Changing an antibody Fv against the KH-like domain of Der

A phenylalanine on a helix was the most distinctive residue of this site, which also took in nearby charged side chains, a loop and a strand. The target was the KH-like domain of the GTPase Der from Levilactobacillus brevis.

Target sequence: KRVQSATLNDVVMDAIALNPTPSDNGKRLRVYYATQVAIAPPTFVVFVNDPKMMHFSYERFLENQIREHFDFEGTPIHLIERARK

Starting Fv: VH: QVQLVQSGAEVKKPGASVKVSCKASGYTFTNYYMNWVRQATGQGLEWMGWIKPYDDKAGYAQKFQGRVTMTRNTSISTAYMELSSLRSEDTAVYYCARLPLGSKSNYFDYWGQGTTVTVSS VL: QSVLTQPPSVSAAPGQKVTISCSGSSSNIGRNSVSWYQQLPGTAPKLLIYDNNKRPSGIPDRFSGSKSGTSATLGITGLQTGDEADYYCGTLDRSLGDSWVFGGGTKLTVL

Here is the predicted structure of the unmutated complex.
């Protein structure tokens, strides 16, 4: 199952509004946009300012938001962080 | 059958490094995060970090930052934990434990048998 | 001192009931599901309860879990001598450095 990019980005931005991204020493993880790169399993890339700032619990939070919104119940989600070029 | 089979016991001197392996079978390796937890004799469980199975990203507990490296080789379904600059207080049993990606909640459903690492001079 | 506080030990006679508490904070138990692990002497931990109150296959219903606010409780009824073990609660902690945390463990003695 492939999701529409506009909808994926809305889900990600709504998730961030609900639960702000991690911050560390005054620097905040910023998510610029997301895209789906595979379907089996569903695999998403989020482009961020610093991939190392994506902590375990926030990673799981985003995975769960995507799983819930797109009805991937019981489905492993692969989430990859990459720096924006 | 799900199995996590860890490498054998190690005896090391202070200042050395140890690398423990955890070979997985009976499930799709890339659909579970691998975690490492240690336990000193007579003590509780201490989480060390996790690694994504489908890329090379790992996260470490602050206590171990700078001394631990977690890696994996997906082609042989094996995860690794390397701890450097060993001290006597690193003497412990080291466990790998998997966390299902398909579940909303976070828990460790299967554990390896443990690897005893003894650090002594 | 562990982030999650458990009593160091509990005891009861065979057939009786015992509860084991796990006290945390809004950054861990308050926001995240709790799991419980049984560690029999000389063995690896084994998942006993997940998602606060769910039992994996093979765990009898005399084991139960609950969560309220920033605390969680493991309940064991019909105690058997084979239940003598250490019991650990665990959950995510969302504070700076974001990590998994375990309680200090509770040794159950069946007398």
């Amino acid at each position: 199952k492939r999701v529409q990019s506009a909808t994926l980005n809305d889900v990600v931005m709504d998730a961030i509004a609900l639960n702000p991204t991690p911050s560390d020493n005054g620097k905040r993880l910023r998510v610029y946009y997301a895209t789906q790169v595979a379907i089996a399993p569903p695999t998403f890339v989020v482009f961020v300012n610093d991939p190392k700032m994506m902590h375990f619990s926030y990673e799981r939070f985003l995975e769960n938001q995507i799983r819930e919104h797109f009805d991937f119940e019981g489905t492993p989600i692969h989430l990859i962080e990459r720096a924006r070029k | 059958q799900v199995q996590l089979v860890q490498s054998g016991a190690e005896v090391k001197k202070p200042g050395a490094s140890v690398k423990v392996s955890c070979k997985a079978s009976g499930y799709t390796f890339t659909n579970y995060y691998m975690n490492w937890v240690r336990q000193a004799t007579g003590q509780g469980l201490e989480w060390m970090g996790w690694i994504k199975p489908y890329d090379d990203k790992a996260g470490y507990a602050q206590k171990f930052q700078g001394r631990v490296t977690m890696t994996r080789n997906t082609s042989i379904s094996t995860a690794y934990m390397e701890l450097s600059s060993l001290r006597s207080e690193d003497t412990a049993v080291y466990y790998c434990a998997r966390l299902p990606l398909g579940s909303k909640s976070n828990y460790f459903d299967y554990w390896g048998q443990g690897t005893t690492v003894t650090v002594s001079s | 001192q562990s982030v999650l506080t458990q009593p160091p030990s509990v005891s009861a006679a065979p057939g009786q009931k015992v509860t084991i508490s796990c006290s945390g904070s809004s950054s861990n138990i308050g926001r995240n599901s709790v799991s419980w692990y049984q560690q029999l002497p000389g063995t690896a931990p084994k998942l006993l309860i997940y998602d606060n109150n769910k039992r994996p296959s093979g765990i009898p219903d005399r084991f139960s879990g609950s969560k309220s606010g920033t605390s969680a409780t493991l309940g064991i009824t019909g105690l058997q001598t084979g239940d003598e073990a250490d019991y650990y609660c665990g959950t995510l902690d969302r504070s700076l450095g974001d990590s998994w945390v375990f309680g200090g463990g509770t040794k159950l003695t069946v007398l």

Every structure and binding effect here was computed, not measured. Binder residues are marked HC (heavy chain) or LC (light chain) and numbered sequentially along each chain; unmarked residues are the target's. Each round was compared with the best design so far, called the parent sequence.

At the start, HC Tyr33, HC Trp50, HC Leu99 and LC Leu92 surrounded that phenylalanine, Phe56. CDR-H2 lay along the strand from His78 to Glu81, while CDR-H3 met Arg60, Asn64 and Arg67 on the helix.

1. Changing HC lysine 104 to serine, in CDR-H3, left predicted affinity about the same. The lysine had rested against Asn64 and hydrogen-bonded to it through the backbone. Serine gave up the packing but kept the bond, suggesting that the long side chain added little. The parent sequence was kept.

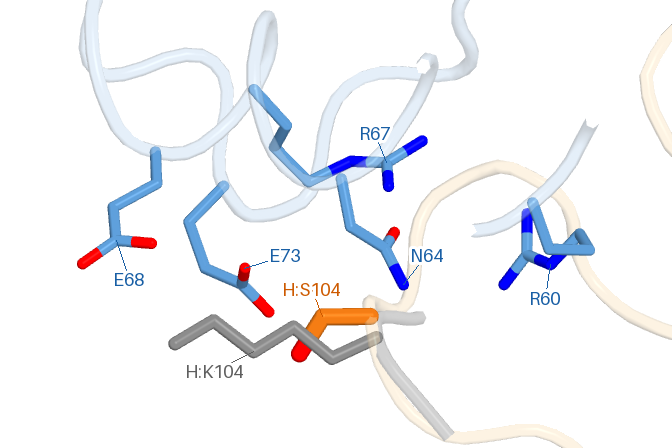
HC lysine 104 to serine near Asn64, Glu68 and Glu73, with the old side chain in gray, the new one in orange and target residues in blue. Only one of the repeated predictions is pictured each time, with dashes for its possible hydrogen bonds; a bond that most other predictions lack is treated as absent in the text.

2. With HC tyrosine 54 changed to aspartate, in CDR-H2, the design was a far poorer predicted binder. The tyrosine had lain across His78, Leu79 and Ile80 and hydrogen-bonded to the Leu79 backbone. Aspartate touched and bonded to His78 alone, and HC Asn31 lost its own bond to that histidine. A short, charged side chain probably could not cover this largely nonpolar stretch of strand.

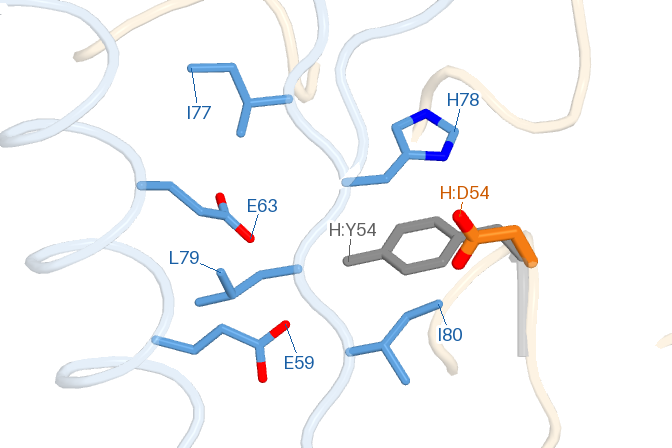
HC tyrosine 54 to aspartate, beside His78, Leu79 and Ile80.

3. Predicted affinity fell when HC asparagine 106, in CDR-H3, was changed to methionine. Asparagine had both touched Arg60 and hydrogen-bonded to it. Methionine lay against Arg60 and Phe56 without that bond, and the HC Lys104 backbone lost its bond to Asn64. Nonpolar contact seemed a poor substitute for a polar partner to the arginine, even with new hydrogen bonds elsewhere.

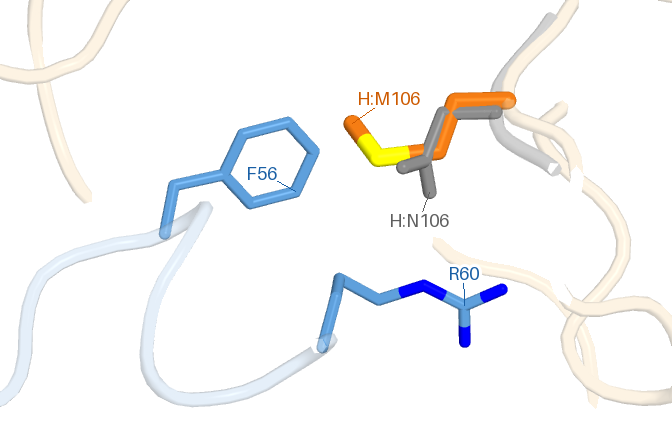
HC asparagine 106 to methionine, with Phe56 and Arg60.

4. This round combined HC tyrosine 54 to lysine with LC leucine 92 to methionine and LC aspartate 98 to phenylalanine, both in CDR-L3, and was predicted to bind far worse. The lysine reached only His78 on the strand. The methionine kept the leucine's contacts and added Arg60. LC Asp98 had touched His55 and Ser57 and hydrogen-bonded to Phe56 and Ser57, whereas its replacement found no stable partner. Losing the ring at HC 54 echoed round 2, but the blame could not be pinned on one change.

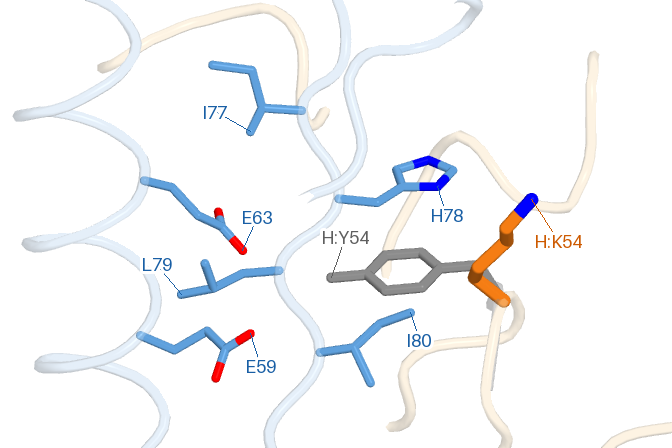
HC tyrosine 54 to lysine, beside His78, Leu79 and Ile80.

5. Together, HC tyrosine 54 to phenylalanine, HC glycine 102 to serine and LC serine 99 to glycine gave a better predicted binder, which became the parent sequence. Phenylalanine still covered His78, Leu79 and Ile80, so the tyrosine's hydrogen bond appeared dispensable. In CDR-H3, HC Gly102 had only grazed the target, but serine settled against Gly74, Thr75 and Pro76 and bonded backbone to backbone with Gly74. LC 99 went from no lasting contact to brushing Phe56 and Ser57. This round alone could not divide the credit.

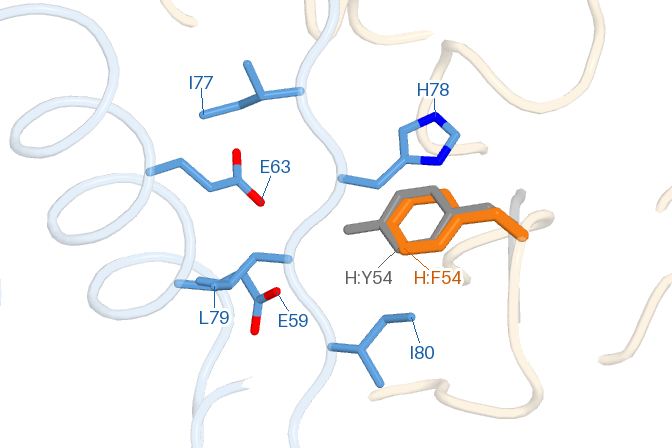
HC tyrosine 54 to phenylalanine, beside His78, Leu79 and Ile80.

6. HC lysine 104 to serine, tried on the new parent sequence, scored about level with it and was not kept. The backbone here now bonded to both Asn64 and Glu73, with either residue. Serine traded packing against Asn64 for a side-chain bond to Glu73, with no evident net benefit.

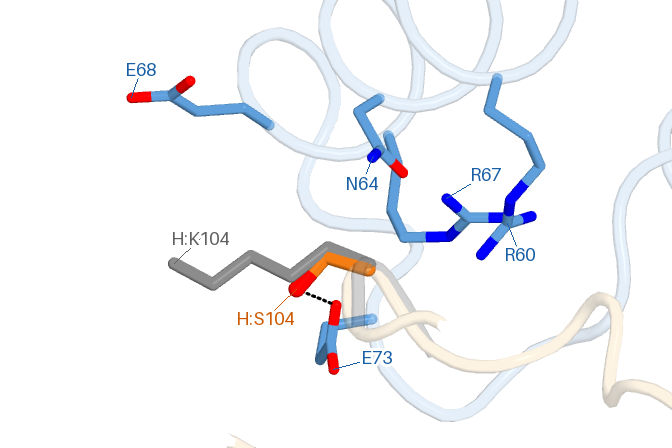
HC lysine 104 to serine, with Asn64, Arg67 and Glu73.

7. Changing HC tryptophan 50 to leucine, in CDR-H2, raised predicted affinity slightly, and the change was carried forward. Tryptophan had touched Phe56 and Glu59, while leucine kept only Phe56. Nearby, HC Lys57 gained a hydrogen bond to the Pro51 backbone, though HC Tyr33 and HC Leu99 came away from Arg60. A smaller hydrophobic residue apparently sufficed beside Phe56, but the contacts did not clearly explain the gain.

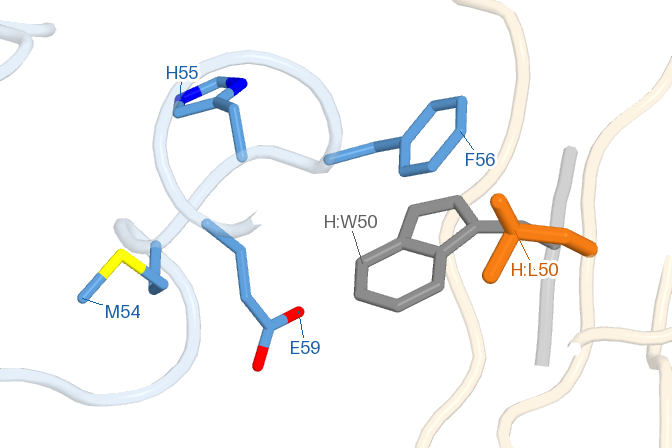
HC tryptophan 50 to leucine, near Phe56 and Glu59.

8. HC aspartate 55 to serine, also in CDR-H2, scored below the parent sequence. The aspartate had sat close to Glu81, so removing a like charge might have been expected to help. Serine only skimmed Ile80, LC Leu92 lost contact with Ser57, and HC Lys57 gained a bond to the Met54 backbone. These shifts left the result unexplained.

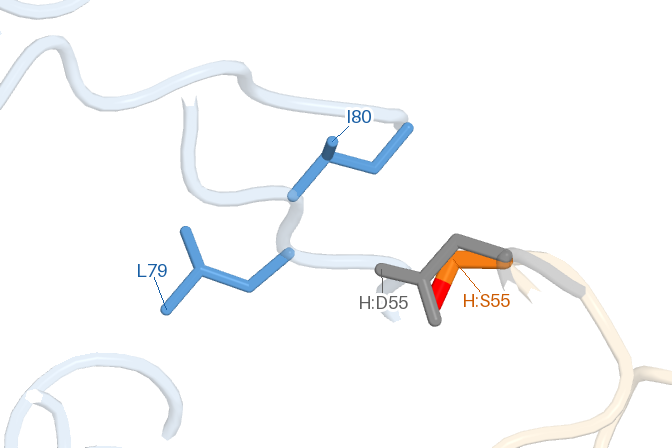
HC aspartate 55 to serine, near Leu79 and Ile80.

9. After LC arginine 94 was changed to asparagine, predicted affinity hardly moved, and the parent sequence stayed. The arginine had made only glancing contact with Asn19 and Ser57, and asparagine merely brushed Ser57. This CDR-L3 position seemed to lie on the rim of the interface.

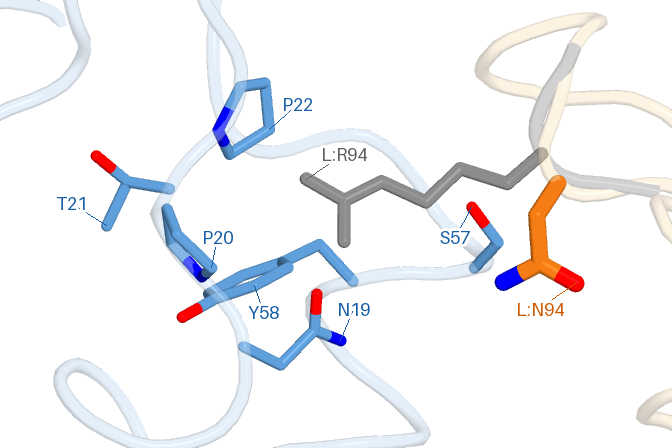
LC arginine 94 to asparagine, near Asn19 and Ser57.

10. HC serine 102 to glycine, a reversal of one change from round 5, was probably a poorer predicted binder and was not adopted. The backbone bond to Gly74 disappeared, and the fit against Gly74, Thr75 and Pro76 loosened. The salt bridge from HC Lys57 to Glu81 also went. This tentatively gave serine a share of the earlier gain, perhaps because it filled space and steadied the loop.

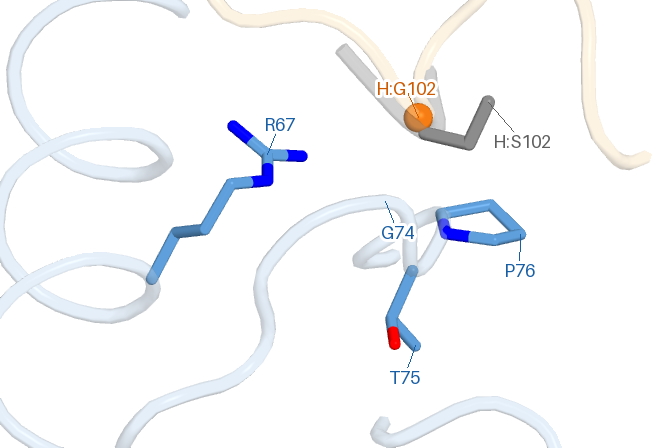
HC serine 102 to glycine, with Gly74, Thr75 and Pro76.

11. Predicted affinity fell sharply on changing HC proline 100 to glutamine, in CDR-H3. Proline had scarcely touched Arg60, and glutamine gained a backbone bond to it. However, HC Thr30 and HC Asn31 lost their bonds to His78, and HC Lys52 no longer lay against Glu59. Proline restricts the backbone, so it may have held the loop in a shape that seated its neighbours.

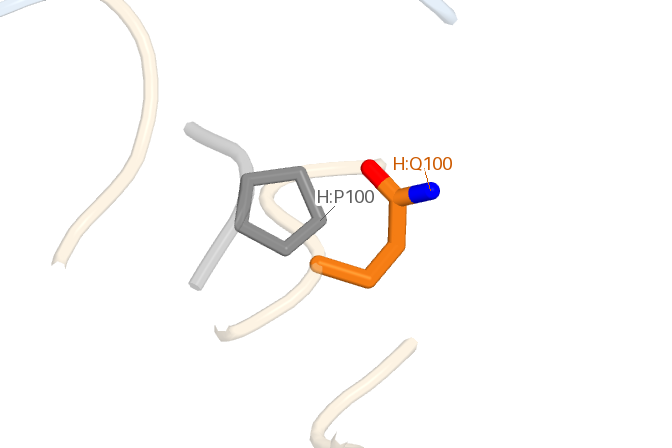
HC proline 100 to glutamine, with no target residue near enough to be drawn.

12. With LC aspartate 98 changed to glutamine, the design was predicted to bind better and became the parent sequence. By this stage the aspartate only rested against His55. Glutamine kept that contact and added a backbone-to-backbone bond with Ser57, while LC Leu92 reached Arg60. The longer, neutral polar side chain may have let CDR-L3 sit more snugly on the helix.

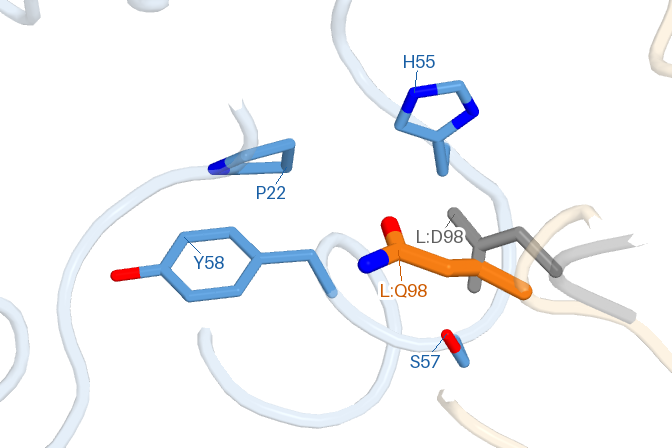
LC aspartate 98 to glutamine, near His55 and Ser57.

13. HC lysine 104 to arginine made no real difference to predicted binding, so lysine stayed. Arginine preserved the backbone bonds to Asn64 and Glu73, leaned on Glu73 and formed a salt bridge with Glu68. Surface salt bridges often barely repay the cost of shedding water. As with serine, the backbone seemed to be what counted here.

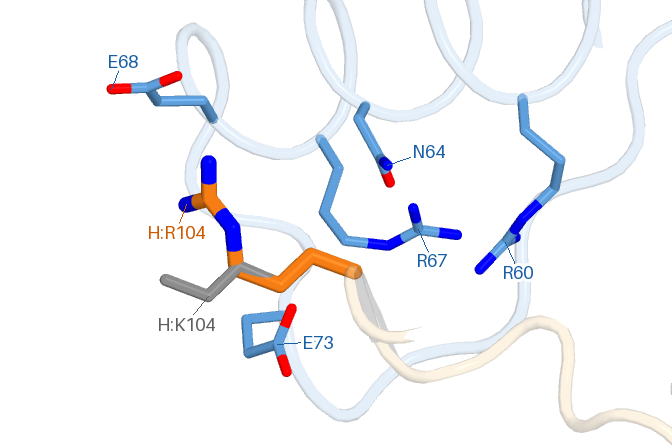
HC lysine 104 to arginine, with Asn64, Glu68 and Glu73.

14. Changing HC asparagine 31 to aspartate, in CDR-H1, scored about the same as the parent sequence and was not carried forward. Both residues touched Pro76 and hydrogen-bonded to His78, suggesting that size and hydrogen bonding mattered more here than charge.

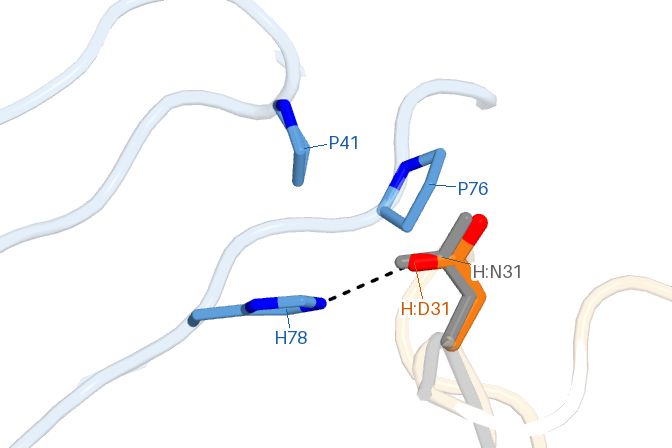
HC asparagine 31 to aspartate, near Pro76 and His78.

The best design came from round 12 and was a far better predicted binder than the start, with a confidently modelled interface. It carried HC Leu50, HC Phe54, HC Ser102, LC Gln98 and LC Gly99.

Final Fv: VH: QVQLVQSGAEVKKPGASVKVSCKASGYTFTNYYMNWVRQATGQGLEWMGLIKPFDDKAGYAQKFQGRVTMTRNTSISTAYMELSSLRSEDTAVYYCARLPLSSKSNYFDYWGQGTTVTVSS VL: QSVLTQPPSVSAAPGQKVTISCSGSSSNIGRNSVSWYQQLPGTAPKLLIYDNNKRPSGIPDRFSGSKSGTSATLGITGLQTGDEADYYCGTLDRSLGQGWVFGGGTKLTVL

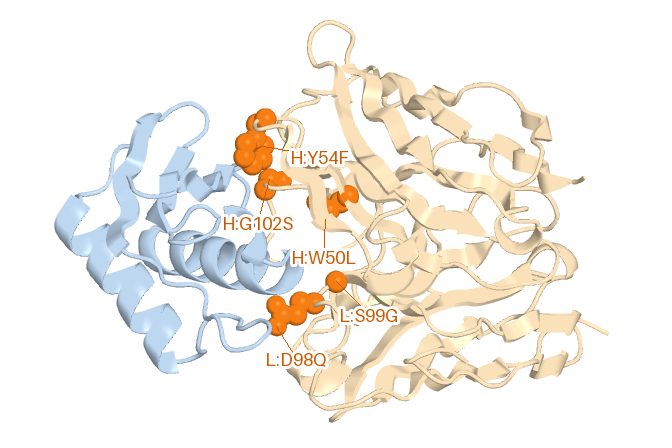
The final complex, with the target in pale blue, the binder in pale orange and the side chains that differ from the start as orange spheres.

For this target, the predictions favored an aromatic ring at HC 54 across His78, Leu79 and Ile80, and a hydrophobic pocket for Phe56 built from HC Tyr33, HC Trp47, HC Leu50 and LC Leu92. Around these, HC Lys52 paired with Glu59 and Glu81, although it was never varied. The predictions also favored asparagine at HC 106 for Arg60, glutamine at LC 98 beside His55 and Ser57, and probably serine at HC 102 against the Gly74 loop. HC 31, HC 104 and LC 94 tolerated the substitutions tried. The changes to avoid were replacing the HC 54 ring with a charged side chain, trading the Arg60 hydrogen bond for nonpolar bulk, and replacing HC Pro100 or HC Asp55 merely because their direct contacts looked slight or unfavorable.